# How an Fv meets acylphosphatase: a walk through the VH and VL edits

The target is acylphosphatase from a Gemmatimonadota bacterium.

Target sequence: MSQGASAPETRRAFRVVGRVQGVGFRWWAFRHARELGLHGTVRNARDGSVELQVAGPPEAVERFRALMAAGPPGANVRGVEDLGAPDRPLPPTFEIVG

Starting Fv, with VH and VL each numbered sequentially along the chain: VH: EVQLVQSGAEVKKPGESLNISCKASGYSFTDALIAWVRQLPGKGLEWMGIIDPALGLTRYSPSFQGQVTISADKSISTAYLQWRSLKASDSAVYYCARIEEHNEYLDLWGRGTLVTVSS VL: QSVLTQPPSVSGAPGQRVTISCAGSSSDDDYISQAYWYQQLPGTAPKLLIYGNNKRASGVPDRFSGSKSGTSASLAITGLQAEDEADYYCQSNLTNSSDLIVFGTGTKVTVL

The predicted pose of the binder on its target:
Amino acid sequence: MSQGASAPETRRAFRVVGRVQGVGFRWWAFRHARELGLHGTVRNARDGSVELQVAGPPEAVERFRALMAAGPPGANVRGVEDLGAPDRPLPPTFEIVG
Amino acid sequence: EVQLVQSGAEVKKPGESLNISCKASGYSFTDALIAWVRQLPGKGLEWMGIIDPALGLTRYSPSFQGQVTISADKSISTAYLQWRSLKASDSAVYYCARIEEHNEYLDLWGRGTLVTVSS
Amino acid sequence: QSVLTQPPSVSGAPGQRVTISCAGSSSDDDYISQAYWYQQLPGTAPKLLIYGNNKRASGVPDRFSGSKSGTSASLAITGLQAEDEADYYCQSNLTNSSDLIVFGTGTKVTVL
Repeated sequence: MSQGASAPETRRAFRVVGRVQGVGFRWWAFRHARELGLHGTVRNARDGSVELQVAGPPEAVERFRALMAAGPPGANVRGVEDLGAPDRPLPPTFEIVG
Repeated sequence: EVQLVQSGAEVKKPGESLNISCKASGYSFTDALIAWVRQLPGKGLEWMGIIDPALGLTRYSPSFQGQVTISADKSISTAYLQWRSLKASDSAVYYCARIEEHNEYLDLWGRGTLVTVSS
Repeated sequence: QSVLTQPPSVSGAPGQRVTISCAGSSSDDDYISQAYWYQQLPGTAPKLLIYGNNKRASGVPDRFSGSKSGTSASLAITGLQAEDEADYYCQSNLTNSSDLIVFGTGTKVTVL
């Protein structure tokens, strides 16, 4: 069957663990998500991790994951956990929510 | 030597435009963000928005979206806060402040620009 | 609704300890992830006092200390001195806030 007119969209949630809060990680994620045309959210979690939800073209989501694994200067990322697809619809832009 | 120098006090009438400035010196302007903060007379601090001067990327507080324009000219290390049409309720002190990109706090503040809008 | 609530004023005699609270709303989702504190002397710009919950900015005396617990943060001033009379603001990001920077309502410290 022919493909539809809409581009495919992947939705993923990530949990970034390490020394990742208080190092400008959320602004860094915001900047990259906007540059990649992604939408979703980022927040500091109570356990010291950074949690992200993103949606967009699959290749942009994969590039974003790679950037999160590197982190901004001053961060020490020990891991990026893939939490699967978010349960709820994501915002139409990328937002810092906490 | 590291400082943010803000433009001088302004006395304006309602409906007039205004552009106030914040010039950075003693550090690389494009290595940090600039935030704008309003303080109404006798009141607390309110975040208005930020700009990343390297990219011209802005983020506004929802309360200020569409009310002001934040911009920067990196060739002269200067950030701007602009109104197209001032209201009496815009009378306040306006601060610019630096956020180093690796931080999430305001480590360097300008002295403030007093804006008085009276009919 | 992004609100960090501080008491409007606190007072103490010279040499005493005062504390200033900074709390998100009563919602379980209004968790303070990082707390920062600013001092504003009368007629001047704010200046950074505490960052990273409990670290003092350069030149800040060790009688200023910060702490954080869940939905609240606290600034303590021990050995209160006349020059500590100022307005104090907390800043944080709340887990449920779309604002990047949220300031507290401010506390005036009066030295008796």

Every structure, contact and ranking below was computed by a model; nothing here was measured at the bench.

## CDR-H2 and the VL loops beside it

The first mutant combined VH D52E, L57S and R59A, all in CDR-H2, with VL S97A in CDR-L3. Its predicted affinity was about the same as the starting design's, so the start remained the running best. VH D52 had formed a salt bridge with target R31, and E52 kept it while also touching W27. VH L57 had covered W27, F30 and R31; S57 reached only W27. VH R59 lost its side-chain H-bond to the backbone of I96, though A59 still lay against W27 and F30. VL position 97 kept its backbone pairing with V97. Perhaps the retained acid at 52 helped offset the smaller side chains, but the bundle can't show that.

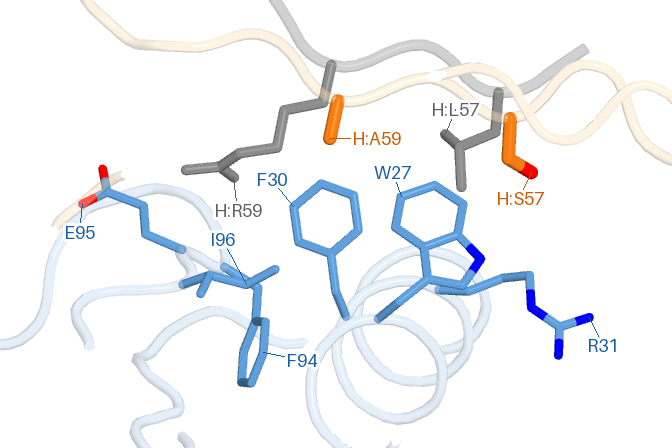
VH R59A and L57S near target W27, F30, R31 and I96, with the old side chains in gray, the new ones in orange and the target's residues in blue. Dashes in these pictures mark polar contacts in a single prediction; the discussion ignores those that don't recur across predictions.

The next mutant carried VH D52A together with VL S33T (CDR-L1), L94S and S98G (both CDR-L3). It was an equally good predicted binder, no more, and the start stayed in place. A52 had no charge left for R31 and simply rested on W27. VL S33 had sat against target N44, whereas T33 only grazed Q21. Positions 94 and 98 made slight contacts before and after. The contacts don't explain why losing the salt bridge cost nothing here.

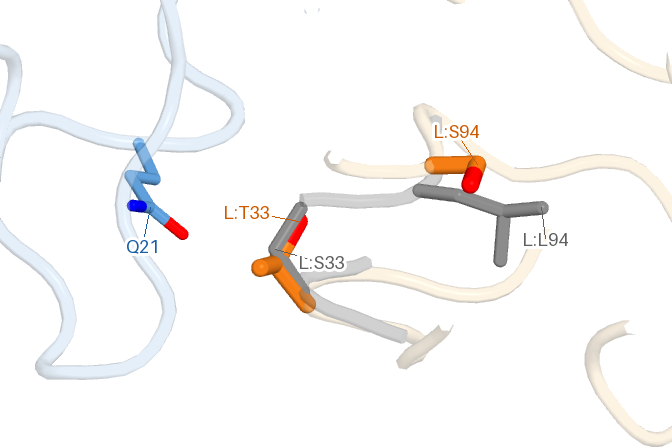
VL S33T and L94S near target Q21, with the old binder laid onto the new pose.

## The CDR-H3 acids, CDR-L1 and VH L33

Another mutant brought in VH E104Y (CDR-H3), VL D28W and S33L (CDR-L1), and VL S98H (CDR-L3). It ranked far lower than the running best, which was still the start. VH E104 had been busy: it lay along G22 and G24, its side chain H-bonded to the backbone of G24, and it formed a salt bridge with R26. VL D28 had offered a backbone H-bond to R46. For the mutant, the model couldn't settle on a trustworthy placement, so there are no new contacts to read. Three of the four edits put a much bulkier side chain at the interface, which may be hard to accommodate, though no single edit can be blamed.

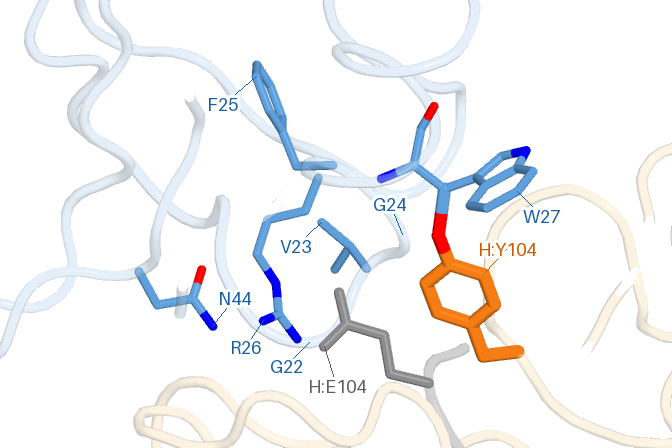
VH E104Y near target G22, V23, G24 and R26.

Next came VH L33E (CDR-H1), VH E101Y (CDR-H3) and VL L94D (CDR-L3). This too was a far poorer predicted binder, and the start was retained. VH L33 had rested on W27, and VH E101 had formed a salt bridge with R31; VL L94 had only brushed V97 and G98. Again the modelled pose was too uncertain to interpret. A plausible reason is that L33E sets a charged group where a greasy one had faced an aromatic ring, but the three edits were not separated.

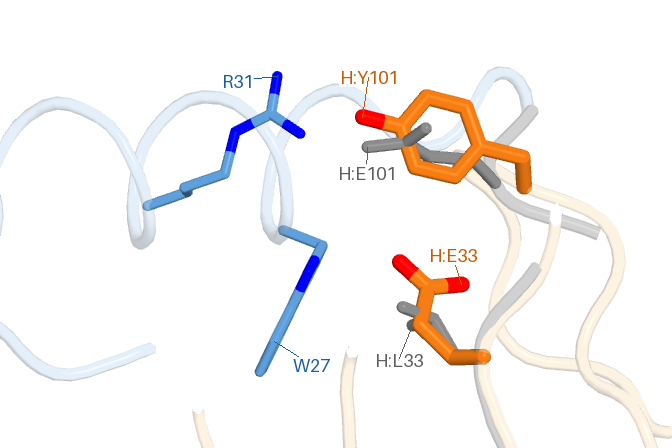
VH E101Y and L33E near target W27 and R31, with the variant laid onto the earlier design's pose.

## VH position 50, facing W27

VH I50F, in CDR-H2, was tried alone. Predicted binding was stronger, and I50F was carried forward as the new running best. Both I50 and F50 sat against W27, so the partner didn't change. What changed was the side chain: phenylalanine is larger and aromatic, which probably suits a tryptophan better than isoleucine does. Elsewhere, VH D52 gained an H-bond to W27 and VL T95 settled against N44. Because this was a single edit, the improvement belongs to it.

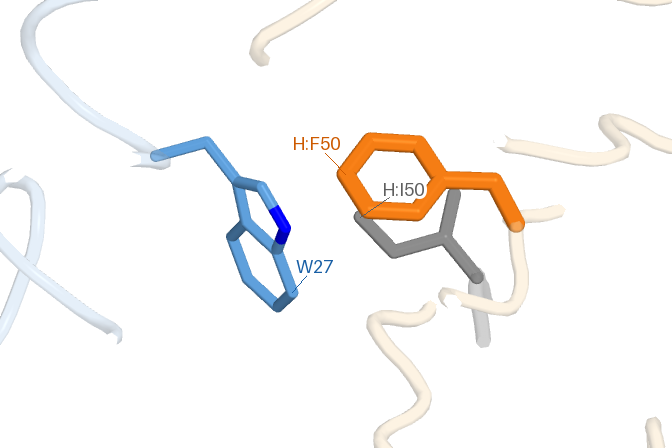
VH I50F near target W27.

VL N96G, in CDR-L3, was also tried alone. The modelled interaction was essentially unchanged, and the running best kept N96. In that design N96 had only slight contact with R43, V97 and G98, and G96 had no lasting contact at all. Removing a side chain that was doing little would be expected to cost little.

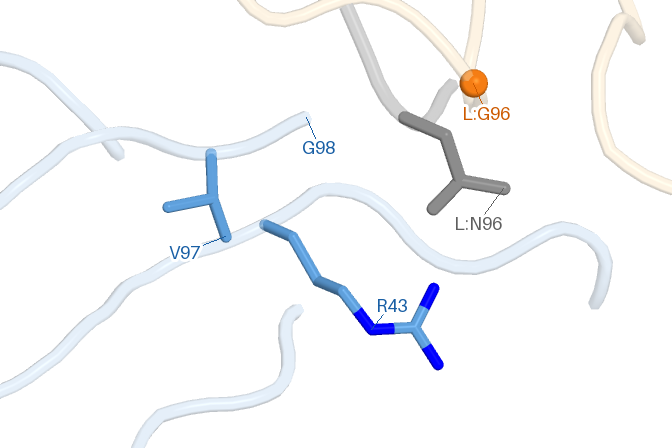
VL N96G near target R43, V97 and G98.

The following mutant swapped VH F50M, VL Y31W and S33A (CDR-L1), and VL S97P (CDR-L3). It ranked far lower, so none of these edits was kept. M50 still touched W27, but without an aromatic ring, and the D52 H-bond to W27 disappeared. VL W31 left R46 for Q21 and N44, A33 merely grazed Q21, and P97 lost its light contacts with R26, V97 and G98. VH L57 did gain F30, and VL L100 gained W27. Losing the ring at 50 fits the gain seen with I50F, but four edits share this result.

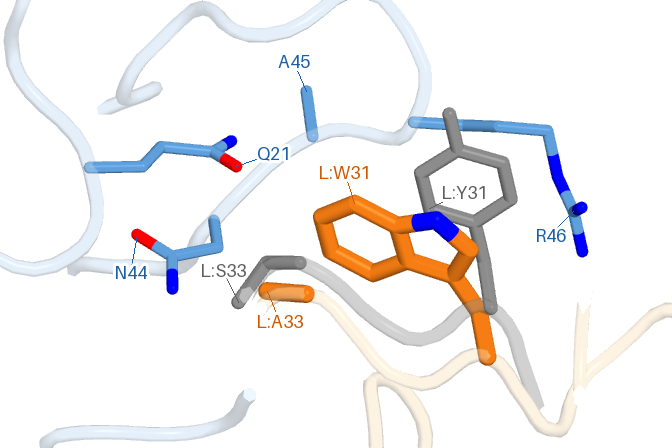
VL Y31W and S33A near target Q21, N44 and R46.

## CDR-H3 and the G22–G24 loop

This mutant held VH E101L, H102G and E104D, all in CDR-H3, plus VL Y36F at the end of CDR-L1. It was a better predicted binder, and all four edits joined the running best. By this stage VH E101 had no lasting partner, while L101 lay against R31. G102 gave up most of H102's contact with W28, P72 and P73. D104 lost the salt bridge with R26, but its side chain H-bonded to the backbones of V23 and G24. VL F36 sat on G22, which Y36 had only skimmed. VL Q34 also gained an H-bond to the backbone of Q21. Leucine's nonpolar surface against the carbon chain of R31 may have helped, yet the credit can't be divided.

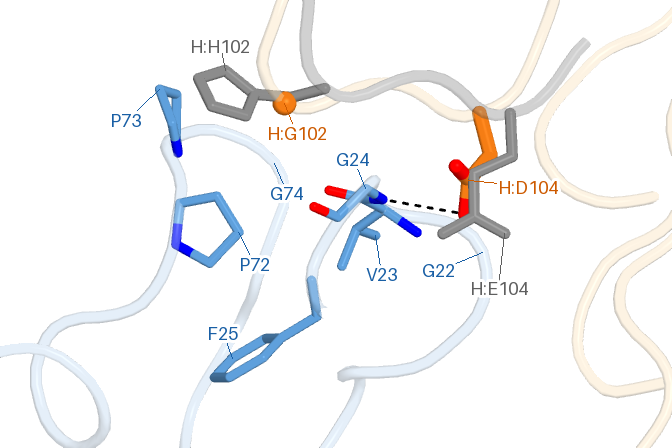
VH E104D and H102G near target G22, V23, G24, P72, P73 and G74.

## CDR-L3 along R26, N44 and R46

Three neighbours in CDR-L3 changed together: VL N93D, L94P and T95V. Predicted affinity increased, and all three were carried forward. N93 had made only light contacts; D93 formed a salt bridge with R26 and H-bonds to N44 and the backbone of G22. P94 gained a backbone H-bond to N44, and V95 held the same ground as T95, against N44, A45 and R46. VL N96 now paired backbone to backbone with N44, and VL D30 formed a salt bridge with R46. The negative charge placed beside R26 is the likeliest contributor, although the trio was never split.

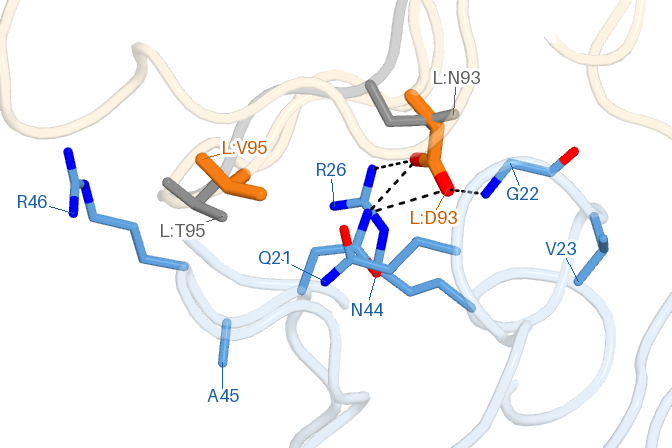
VL T95V and N93D near target G22, R26, N44, A45 and R46.

The next combination was VH L33V and L55S with VL V95R and N96I. Its predicted binding was far weaker, and the running best stood. V33 still met W27, but S55 lost R31. VL I96 lost both the H-bond to R43 and the backbone pairing with N44. R95 touched the same residues as V95 while bringing a positive charge close to R46, and that like-charge repulsion is a reasonable suspect. The other losses could matter just as much.

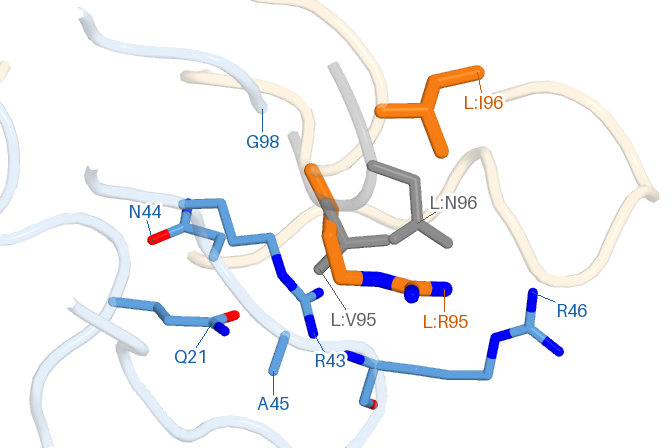
VL V95R and N96I near target R43, N44, A45 and R46.

## VL position 34 and VH position 58

VL Q34N, in CDR-L1, was tested by itself. The modelled interaction got weaker, and Q34 was retained. Its side chain had H-bonded to the backbone of Q21 and rested on G22; N34 kept only G22. Asparagine is the shorter of the two amides, so it may simply not reach. The rest of CDR-L1 shifted as well: S27 lost its backbone H-bond to R46, Y31 came away from G48, and D29 replaced D30 as the salt-bridge partner of R46.

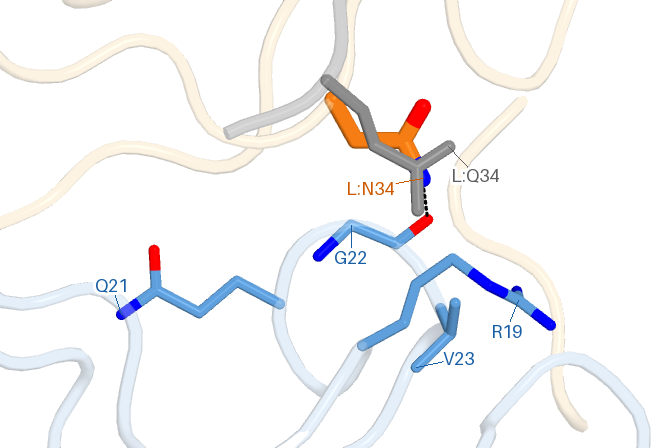
VL Q34N near target Q21, G22 and V23.

VH T58P, in CDR-H2, was another lone edit. It ranked level with the running best, which kept T58. Threonine and proline alike made only marginal contact with W27. The one listed loss was the packing of VH D52 against R31. A residue so loosely engaged would be expected to tolerate a swap.

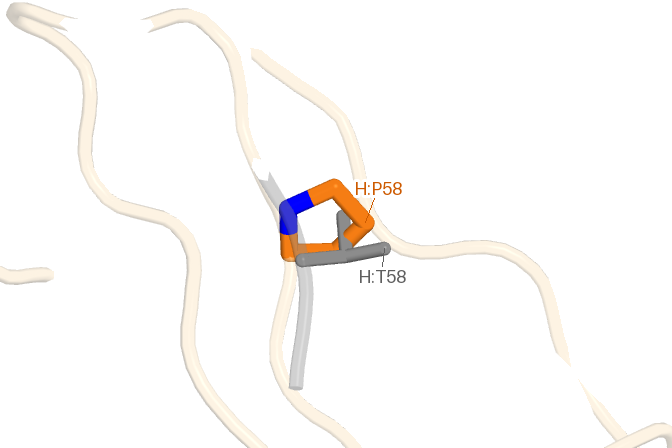
VH T58P, with no target residue close enough to be drawn.

## W27 and R31 under VH, R26 and R46 under VL

VH D52F and R59L were then paired with VL Y31S. This was a poorer predicted binder, and it was set aside. F52 still covered W27 and R31 but had neither the salt bridge with R31 nor the H-bond to W27. L59 touched W27, F30 and I96 without R59's H-bond to the backbone of I96, and S31 lost R46 and G48. VH D104 also lost its H-bonds to V23 and G24. The nonpolar replacements may not have repaid the lost polar contacts. Still, D52A and R59A had been harmless within earlier bundles, so the cause stays open.

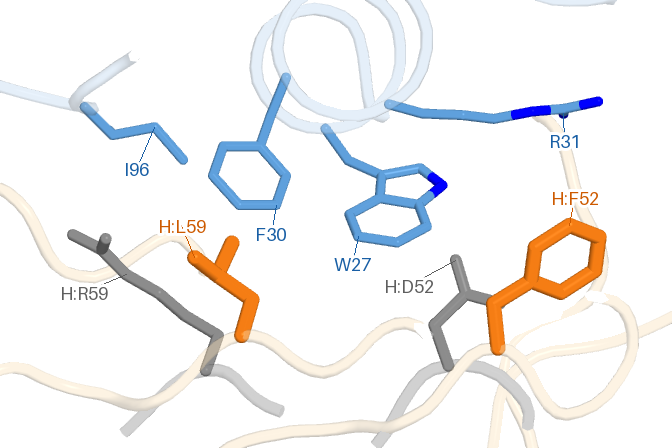
VH R59L and D52F near target W27, F30, R31 and I96.

A four-part mutant followed: VH T58V and L101T, VL D93T and N96W. Predicted affinity decreased, and the running best was unchanged. T101 only skimmed R31 and P73. T93 lost the salt bridge with R26 and the H-bonds to N44 and G22, keeping a faint touch on R26. W96 moved onto R46, giving up R43 and the backbone pairing with N44. Removing the negative charge opposite R26 is a sensible explanation, but not an isolated one.

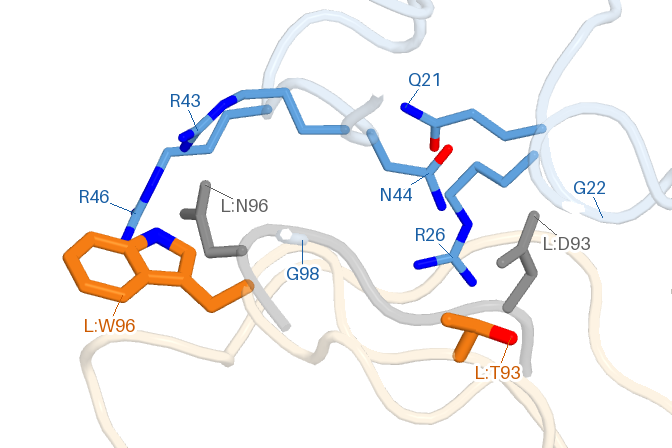
VL D93T and N96W near target G22, R26, R43, N44 and R46.

VH D104N, in CDR-H3, was examined alone. Predicted binding was neither stronger nor weaker, and D104 stayed. N104 still lay against G22 but lost V23 and the H-bonds to the backbones of V23 and G24. Those H-bonds look valuable on paper, yet the ranking didn't register their loss, and the contacts don't say why.

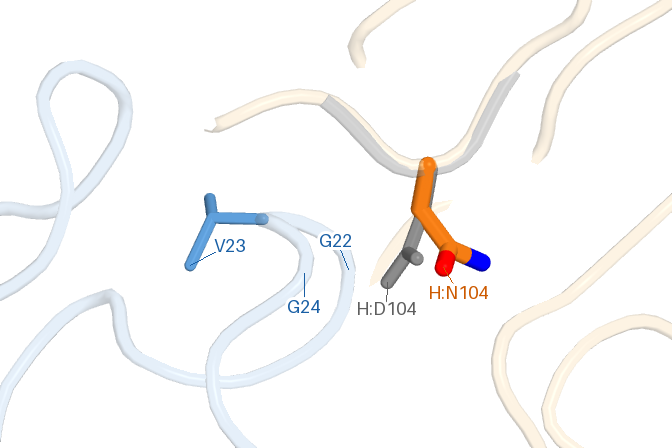
VH D104N near target G22, V23 and G24.

VH D52S was next combined with VL S33V and S98Q. The mutant ranked lower, and its edits were dropped. S52 only grazed W27, losing the salt bridge with R31. VL S33 had H-bonded to Q21, which V33 cannot do through its nonpolar side chain; Q98 gained a firmer hold on V97. VH L101, VL Y31 and VL F36 lost contacts too. The lost polar contacts fit the decline, without showing which one counted.

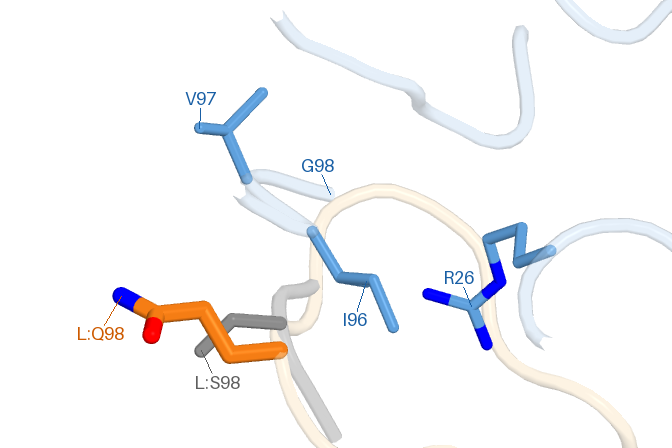
VL S98Q near target R26, I96, V97 and G98.

VH D52R came with VL F36Y and S98N. It was a far poorer predicted binder, and the running best held. No dependable pose emerged, so only the old contacts can be discussed: D52 bridged to R31, F36 rested on G22, and S98 touched its surroundings lightly. Arginine at 52 would replace an attraction to R31 with a repulsion, which probably hurt, although two other edits were present.

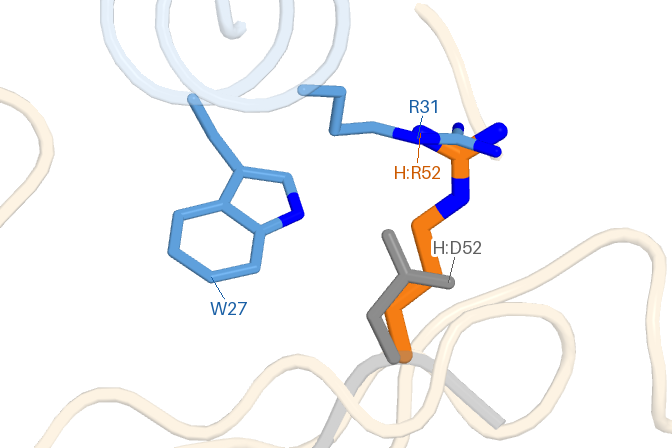
VH D52R near target W27 and R31, with the variant laid onto the earlier design's pose.

VH D52E and N103Y were joined with VL F36V and D93Y. Predicted binding was weaker, and the mutant was not adopted. E52 kept its salt bridge with R31 and its H-bond to W27, and Y103 found G74. On the VL side, V36 had no lasting contact, while Y93 kept G22 but lost R26 and N44. As with D93T, the missing negative charge near R26 is a fair suspect, not a proven one.

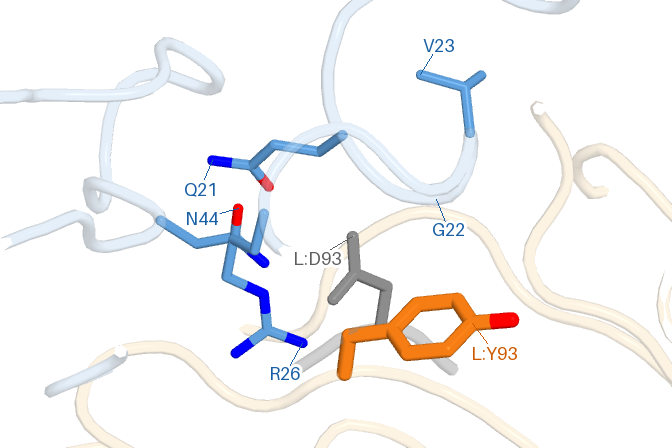
VL D93Y near target G22, R26 and N44.

## The overall best and what this target wants

The overall best is the design reached with VL N93D, L94P and T95V. Relative to the start, it also carries VH I50F, E101L, H102G and E104D, and VL Y36F. It is a far better predicted binder than the starting design.

Final design: VH: EVQLVQSGAEVKKPGESLNISCKASGYSFTDALIAWVRQLPGKGLEWMGFIDPALGLTRYSPSFQGQVTISADKSISTAYLQWRSLKASDSAVYYCARIELGNDYLDLWGRGTLVTVSS VL: QSVLTQPPSVSGAPGQRVTISCAGSSSDDDYISQAFWYQQLPGTAPKLLIYGNNKRASGVPDRFSGSKSGTSASLAITGLQAEDEADYYCQSDPVNSSDLIVFGTGTKVTVL

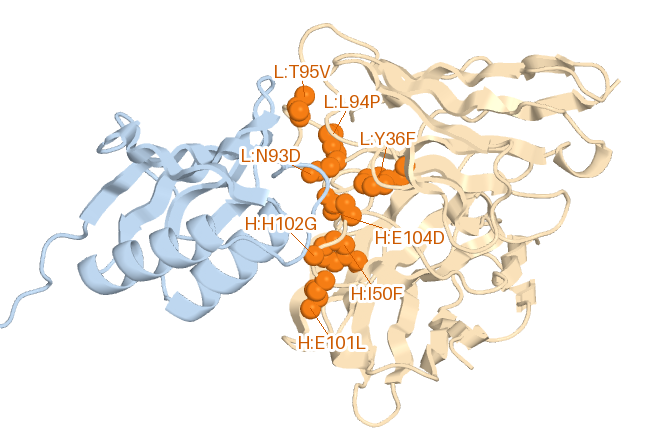
The whole final complex, with the target in pale blue, the binder in pale orange and the side chains that differ from the start as orange spheres.

The predictions favor a nonpolar VH surface over W27, with an aromatic residue at position 50. That is the best-supported lesson, because I50F was tested alone. L33 belongs to the same patch, and a charge there is best avoided, though L33E was tried only in company.

Around R31, the final model uses VH L101 and L55 for packing and D52 for charge. An acid at 52 looks sensible and an arginine looks risky, but D52A once passed without penalty in an earlier bundle, so the salt bridge isn't proven essential.

On the VL side, the predictions favor an acid at 93, facing R26; both later replacements ranked lower, each alongside other edits. Q34 should keep its length and its amide, as the lone Q34N shows. Near R46, a small nonpolar residue at 95 fits the final model, while a positive charge there is best avoided. N96 seems worth keeping now that it pairs with N44 and contacts R43, even though glycine was tolerated before those contacts formed.

Beside the G22–G24 loop, VH 104 appears to accept a compact polar residue, charged or not, while tyrosine there came with a far lower ranking in a mixed mutant. VH T58 looks like a freer position, since proline changed nothing in the predictions.